# Side-chain replacements in a nanobody directed at a DUF3253 protein

The target is a DUF3253 domain-containing protein from Didymodactylos carnosus, and the sequence used may represent a single domain of it. The binding site combines an N-terminal strand with a neighbouring helical surface and an acidic loop. The binder is a nanobody (VHH).

Target sequence: MSIVRIDSIAIRDSLLKFGEKRGLTKTFCPSEVARQLYGEKDEGWRELMQPVRDEAKKLINENLLVCIQQGQITDIEKARGPIRLQIKK

Starting nanobody sequence: EVQLQASGGGLVQAGGSLRLSCAASGSNATFLVMAWYRQSPGKERELVAKSSSRGTTYADSVKGRFTISNDAAKNTVDLQMNSLKPEDTAVYYCNALVFTIVGGGVVFDLVWGQGTQVTVSS

The two are predicted to dock like this:
Amino acid sequence: MSIVRIDSIAIRDSLLKFGEKRGLTKTFCPSEVARQLYGEKDEGWRELMQPVRDEAKKLINENLLVCIQQGQITDIEKARGPIRLQIKK
Amino acid sequence: EVQLQASGGGLVQAGGSLRLSCAASGSNATFLVMAWYRQSPGKERELVAKSSSRGTTYADSVKGRFTISNDAAKNTVDLQMNSLKPEDTAVYYCNALVFTIVGGGVVFDLVWGQGTQVTVSS
Repeated sequence: MSIVRIDSIAIRDSLLKFGEKRGLTKTFCPSEVARQLYGEKDEGWRELMQPVRDEAKKLINENLLVCIQQGQITDIEKARGPIRLQIKK
Repeated sequence: EVQLQASGGGLVQAGGSLRLSCAASGSNATFLVMAWYRQSPGKERELVAKSSSRGTTYADSVKGRFTISNDAAKNTVDLQMNSLKPEDTAVYYCNALVFTIVGGGVVFDLVWGQGTQVTVSS
């Protein structure tokens, strides 16, 4: 029997770690964060996508990440379809 | 804090049926994903059935024979297993992704229950 807690701090930390790992020239998908936090192989990680996206918005507003779509910096609030994230500075 | 306990396993002949039950305890938790996994000796744990707001999925090997259901009155997630085969022999585990609201924030917990043994004899 085990419990893994996933709160805003854990999500934020994972987002920043993925960003740091990829560096200033590469991007990562929010789904990579959701999958890492979920840890199981089933598709339940999809239930974490909105929380991950919400936390990414906070980090973008803090100028720590940017949202990228089709190679362009975009407004995460208005983006439709798949997005990528990238660490800023 | 949510705890999960699986029960209902046992010994059954091939072609028989069993109903597994996963009892959840805890207040204020909302269940987002409920799933049953199984693990046979020497193999990796595999998904058997999953239920969420996005629908229900089953492993190909159990489609048409197993049904996952939620009993809110008993606070359980059940797995009805029909037409059992010796290949279904495994320890069955329930798993859930839940959320609660704590101090104005949302917290998610991924919880695993203890397993229950299912043995199907030929």

All structures, and all judgements of whether a change strengthens, weakens or maintains binding, are computed rather than measured. Residues are numbered sequentially along each chain, without an antibody numbering scheme.

In the starting model, the binder's CDR3 runs alongside the target strand. Binder Phe108, Leu110 and the adjoining framework residue Trp112 form backbone hydrogen bonds with target Ile6, Val4 and Ser2, respectively. Binder Leu32, Val33 and Leu97 lie against the helical surface, binder Tyr37 hydrogen-bonds to target Asp42, and binder Arg54 forms a salt bridge with target Glu47. Each step below modifies the parent sequence, meaning the best design up to that point, and is compared with it.

Step 1. V33I in CDR1 and L97F in CDR3 are made together, and the variant is predicted to bind better. Val33 rests against target Gly44 and Glu47, whereas Ile33 only grazes target Tyr38 and Gly44. Phe97 keeps the leucine's target partners, Tyr38, Glu47 and Leu48, and binder Arg54 loses its contact with target Arg46. Both replacements add hydrophobic bulk, but the contacts do not explain the gain, and neither can be credited alone. Both enter the parent sequence.

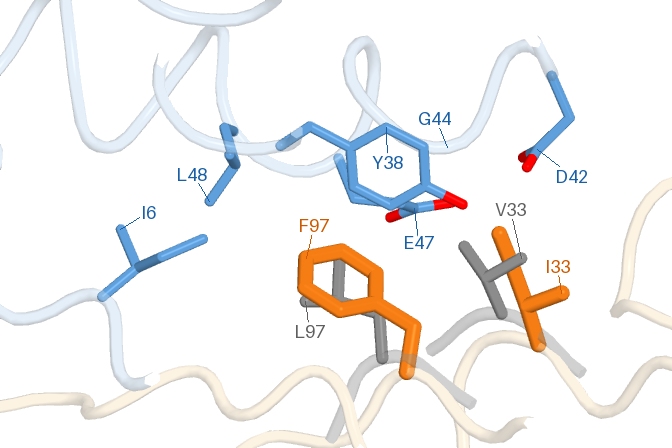
V33I and L97F near target Tyr38, Gly44, Glu47 and Leu48, with old side chains in gray, new ones in orange and target residues in blue. Throughout, dashed lines are the polar contacts of just the one model drawn; only those that persist from model to model count as bonds in the text.

Step 2. With F108E in CDR3, predicted affinity falls sharply. Besides its backbone bond to target Ile6, Phe108 sets its ring against target Leu48 and Pro51. The glutamate variant cannot be placed reliably on the target, so its contacts are unknown. A charged carboxylate is probably a poor substitute for a ring on this nonpolar patch. Phe108 is retained.

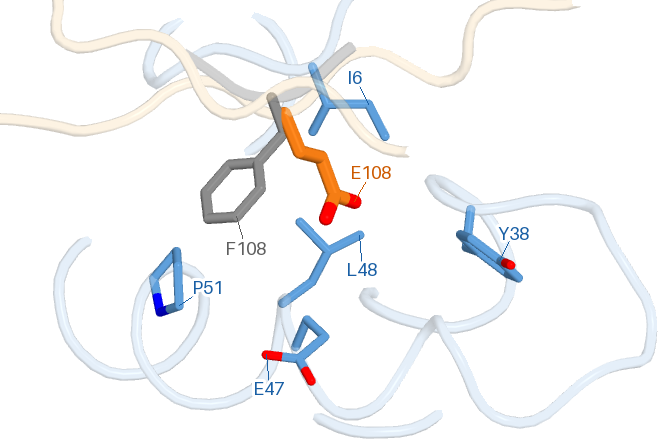
F108E, overlaid on the parent's pose, with target Ile6, Leu48 and Pro51.

Step 3. The CDR3 replacement V107W is predicted to be deleterious. Valine and tryptophan both lie against target Arg5 and Asp7, at the end of the strand. The much larger indole thus finds no new partner, and it may be awkward to accommodate beside these charged residues. The parent sequence is unchanged.

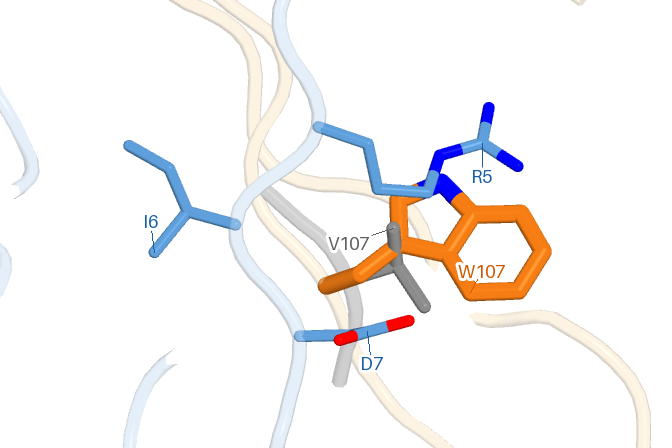
V107W beside target Arg5, Ile6 and Asp7.

Step 4. V107L, at the same position, is predicted to bind worse than the parent. Leucine also contacts target Arg5 and Asp7, so the contacts alone do not account for the loss. One reading that fits both leucine and tryptophan is that the compact, β-branched valine better supports an extended backbone next to the target strand. Val107 stays.

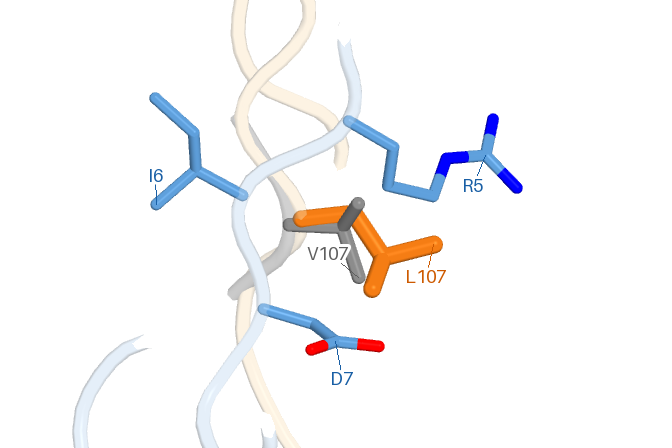
V107L beside target Arg5, Ile6 and Asp7.

Step 5. D109L in CDR3 raises predicted affinity. Asp109 touches target Ile3 and forms a salt bridge with target Arg5, while Leu109 gives up the charge pair and lies against both residues. Leucine plausibly suits the nonpolar surface formed by the isoleucine and the aliphatic stem of the arginine, and an exposed salt bridge is often worth little. Elsewhere, binder Asn95 gains a hydrogen bond to target Lys41, which binder Trp112 now also touches. The salt bridges from binder Glu44 to target Lys41 and from binder Arg45 to target Glu40 are lost, as is the contact of binder Leu110 with that glutamate. D109L is carried forward.

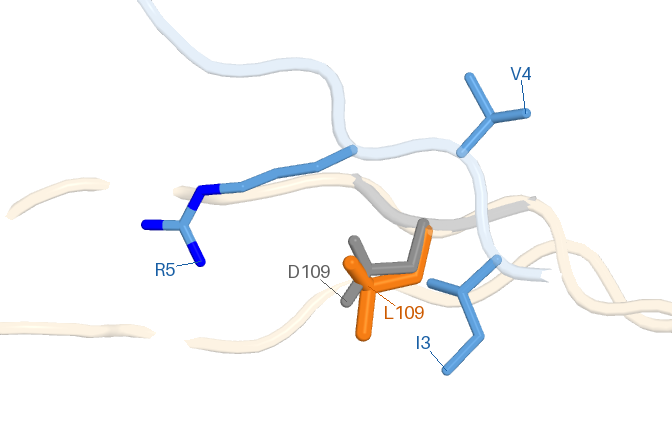
D109L with target Ile3, Val4 and Arg5.

Step 6. F97L, which restores the starting residue, is combined with F108Y, and by the model the variant is more likely to bind. Of the phenylalanine's target partners, Tyr38, Glu47 and Leu48, Leu97 keeps only Glu47. Tyr108 preserves the backbone bond to target Ile6 and the contacts with target Leu48 and Pro51, and now also leans on Ile6. Binder Ile33 settles against target Gly44 and Glu47, and binder Tyr37 gains a hydrogen bond to target Tyr38. Binder Leu32, Lys50 and Asn95 lose interactions with target Glu47, Glu43 and Lys41, respectively. A closer fit around positions 108 and 33 may outweigh these losses, although the two replacements cannot be separated. Both are adopted.

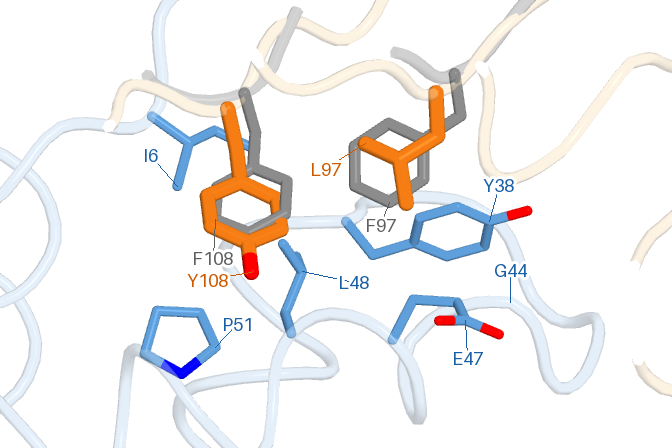
F97L and F108Y with target Ile6, Tyr38, Glu47, Leu48 and Pro51.

Step 7. The CDR3 variant V111W is predicted to bind worse. Val111 contacts target Met1 and Ile3, whereas Trp111 reaches only Ile3. The indole may be too large to sit as valine does against the start of the target chain. The parent sequence keeps Val111.

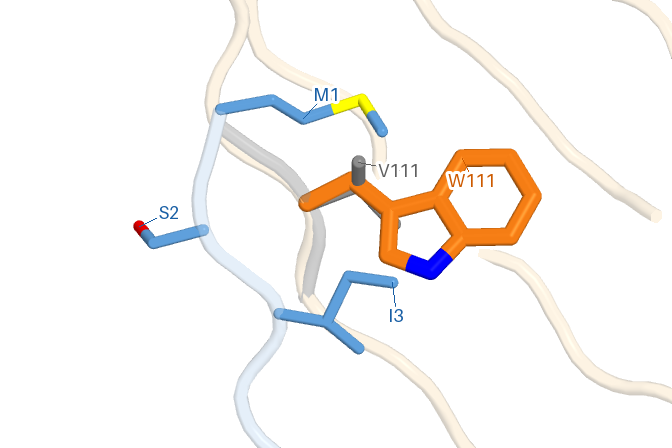
V111W next to target Met1, Ser2 and Ile3.

Step 8. Y108R and V111R together are predicted to be strongly deleterious. In the parent, Tyr108 covers target Ile6, Leu48 and Pro51, and Val111 meets target Met1 and Ile3. The model finds no dependable binding arrangement for the variant. Both replacements bring charge to positions that face nonpolar residues, and the result agrees with step 2, but the share of each is unknown. Neither is kept.

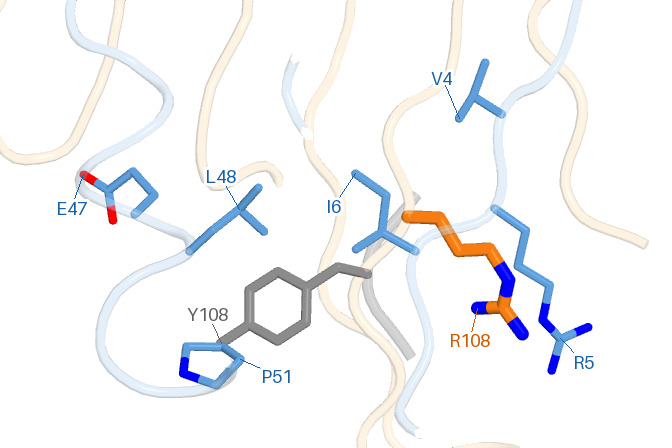
Y108R with target Ile6, Glu47, Leu48 and Pro51.

Step 9. When L32R in CDR1 is paired with V111K, predicted affinity falls steeply. Leu32 makes only marginal contact with target Glu47 in the parent, and Val111 lies against target Met1 and Ile3. The variant's position on the target is too uncertain for contacts to be assigned. A lysine facing those hydrophobic residues is a plausible cause, although an effect of binder Arg32 cannot be excluded. The parent sequence stands.

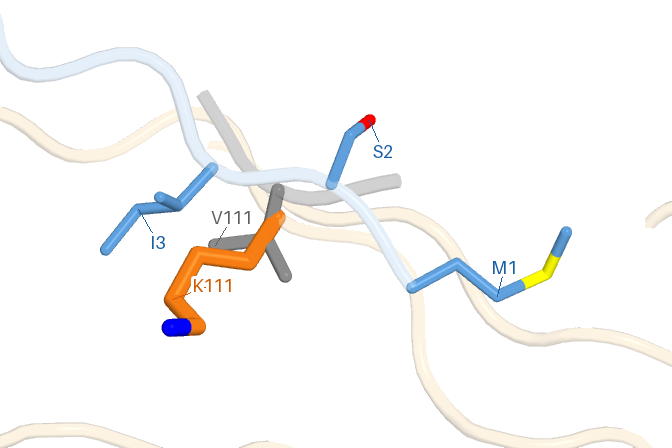
V111K next to target Met1, Ser2 and Ile3.

Step 10. I33S, together with K50A in CDR2, gives a design that is far less likely to bind, by the model. Ile33 sits against target Gly44 and Glu47, while Ser33 merely brushes target Tyr38 and Glu47. Lys50 forms a salt bridge with target Asp42, and Ala50 has no lasting partner. Binder Tyr37 also loses its interactions with target Tyr38, Glu40 and Asp42. New contacts from binder Arg45, Leu47 and Ser52 to target Asp42, Glu43 and Glu47, respectively, apparently do not compensate. The loss of nonpolar bulk, of a charge suited to the acidic loop, or of both may be responsible. The pair is discarded.

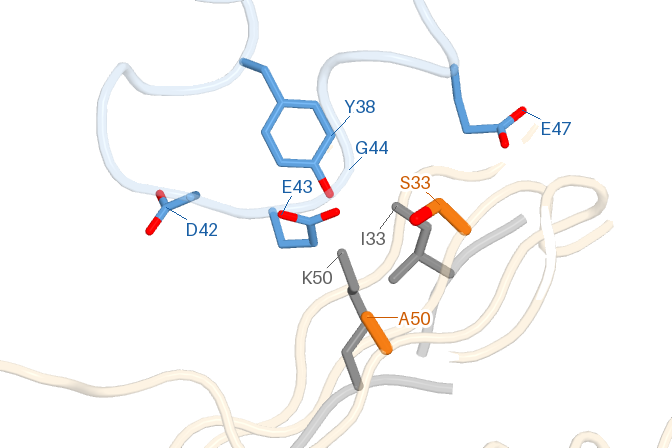
I33S and K50A with target Tyr38, Asp42, Gly44 and Glu47.

Step 11. The CDR3 variant L110Q is predicted to bind much worse. Like leucine, Gln110 makes the backbone bond to target Val4 and touches target Tyr38. Because the partners are unchanged, the likely difference is chemical: a polar amide is costlier to withdraw from water and press against an aromatic ring than a hydrocarbon is. Leu110 remains.

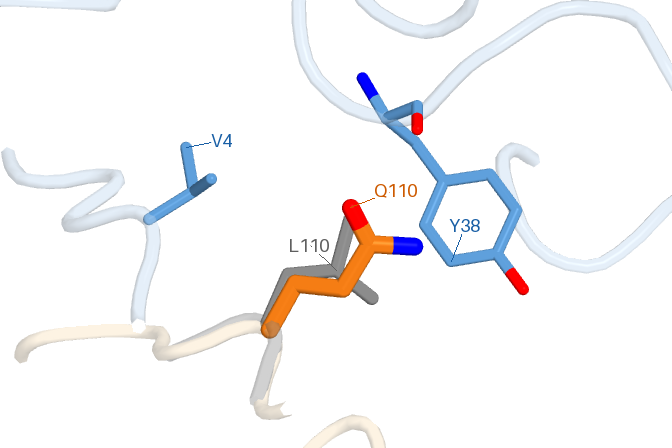
L110Q with target Val4 and Tyr38.

Step 12. Combining V107H with L109F causes a large fall in predicted affinity. His107 does not maintain the valine's contacts with target Arg5 and Asp7, whereas Phe109 keeps those of leucine with target Ile3 and Arg5. Binder Ile33 gains contact with target Tyr38, but binder Tyr37 loses its hydrogen bond to that residue. Salt bridges from binder Glu44 and Arg45 to target Lys41 and Glu40, present in this parent's model, also disappear. The result fits the preference for valine in steps 3 and 4, though Phe109 may contribute. Neither replacement is retained.

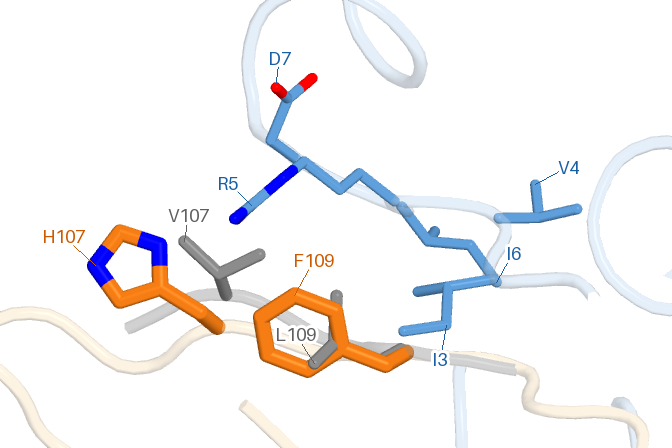
V107H and L109F along target Ile3, Arg5 and Asp7.

Step 13. The pair I33L and L110G is predicted to be highly deleterious. Leu33 keeps contact with target Glu47 but not Gly44. Gly110 preserves the backbone bond to target Val4 but has no side chain to offer target Tyr38. Binder Leu97 now touches that tyrosine, while binder Tyr37 loses its interactions with target Tyr38, Glu40 and Asp42. Read with step 11, this suggests that backbone pairing at position 110 needs the support of a hydrophobic side chain, although I33L may add to the loss. The parent sequence is unchanged.

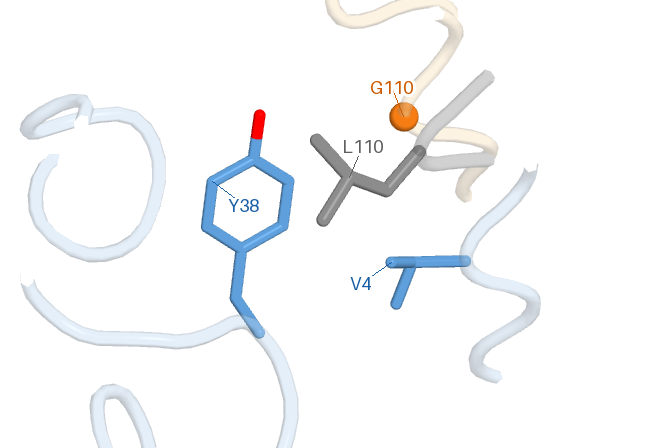
L110G with target Val4 and Tyr38.

Step 14. F99K in CDR3 is predicted to be beneficial. Neither phenylalanine nor lysine makes persistent contact with the target, so direct contacts do not explain the result. Lysine might suit a solvent-facing position better, or be drawn from a distance to the acidic part of the site, but both ideas are conjecture. F99K joins the parent sequence.

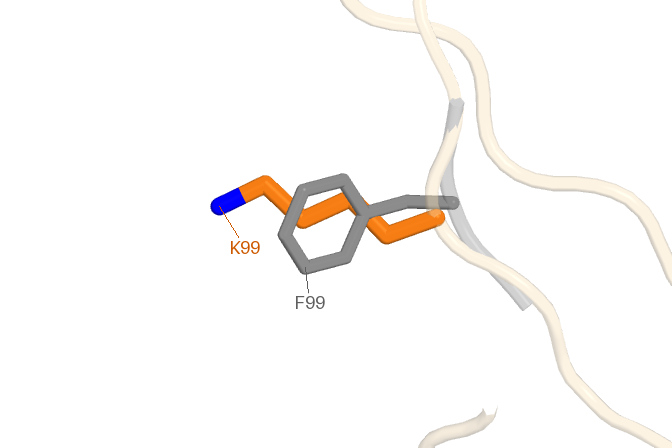
F99K, with no target residue near enough to be shown.

Step 15. Y108F with L110M is predicted to be roughly neutral. Phe108 keeps the backbone bond to target Ile6 and the contacts with target Ile6, Leu48 and Pro51. Met110, like leucine, bonds to the backbone of target Val4 and rests on target Tyr38. Unless opposing effects cancel, the binder tyrosine's hydroxyl is dispensable and another flexible hydrophobic residue can serve at position 110. With no clear gain, the parent sequence is kept.

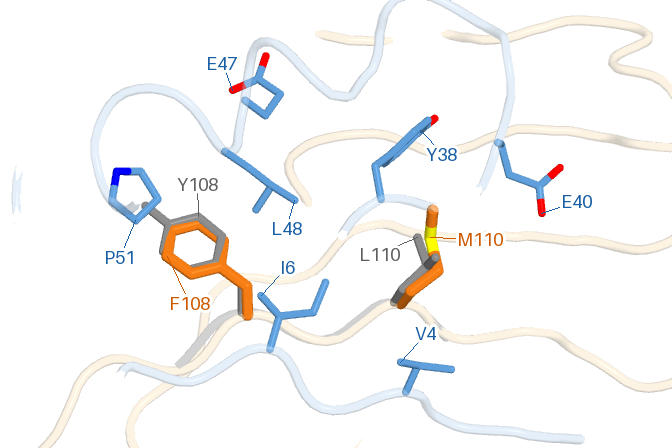
Y108F and L110M with target Val4, Ile6, Tyr38, Leu48 and Pro51.

Step 16. Y108V makes the design much less likely to bind, by the model. Tyr108 spans target Ile6, Leu48 and Pro51, and no trustworthy complex is obtained with valine in its place. Since valine is nonpolar, hydrophobicity alone appears insufficient. The need for a large aromatic ring would account for all the residues tried here, with phenylalanine and tyrosine tolerated and the glutamate, arginine and valine variants disfavored. Tyr108 is retained.

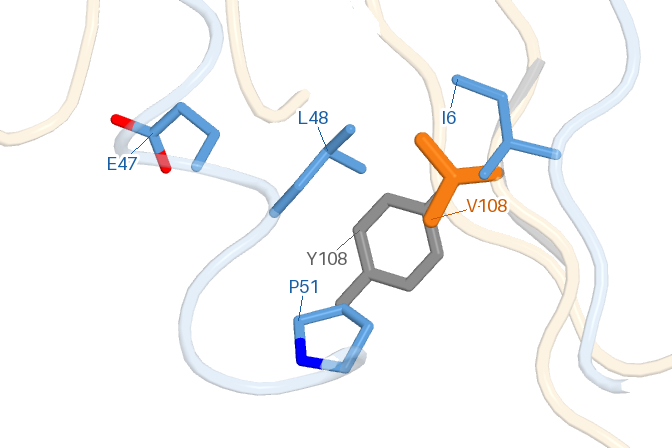
Y108V with target Ile6, Glu47, Leu48 and Pro51.

The best design overall is the one obtained in step 14. It differs from the starting nanobody by V33I, F99K, F108Y and D109L, and it is predicted to bind far better, with a confidently modelled interface.

Final sequence: EVQLQASGGGLVQAGGSLRLSCAASGSNATFLIMAWYRQSPGKERELVAKSSSRGTTYADSVKGRFTISNDAAKNTVDLQMNSLKPEDTAVYYCNALVKTIVGGGVVYLLVWGQGTQVTVSS

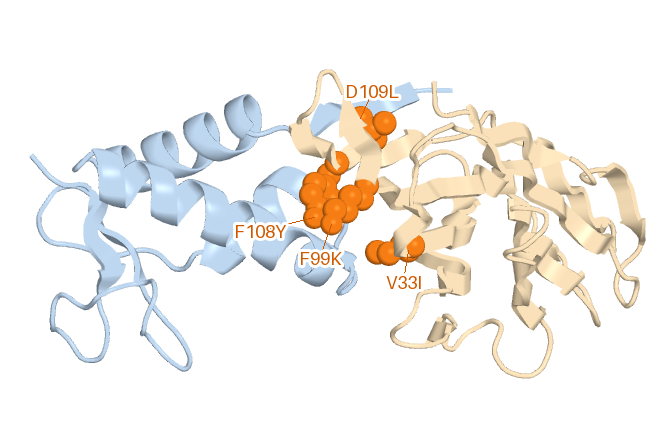
The final complex, with the target in pale blue, the binder in pale orange and the side chains that differ from the start as orange spheres.

Against this target, the predictions favor a binder that pairs its backbone with the N-terminal strand through positions 108, 110 and 112 and lines that pairing with well-fitted, largely nonpolar side chains. They favor an aromatic ring at 108 over target Ile6, Leu48 and Pro51, leucine or possibly methionine at 110 against target Tyr38, and leucine over aspartate at 109 beside target Ile3 and Arg5. Compact valines are preferred at 107 and 111.

On the helical surface and acidic loop, the favored design sets binder Ile33 and Leu97 against the helix and hydrogen-bonds through binder Tyr37. Binder Arg45, Lys50 and Arg54 pair with target Glu40, Asp42 and Glu47, and lysine is preferred to phenylalanine at binder position 99 despite making no steady contact. The predictions argue against charged or small residues at 108, a polar residue at 110 and extra bulk at 107 or 111. On the weaker evidence of paired replacements, they also disfavor glycine at 110, positive charge at 111, and shortening the side chains at 33 and 50 together.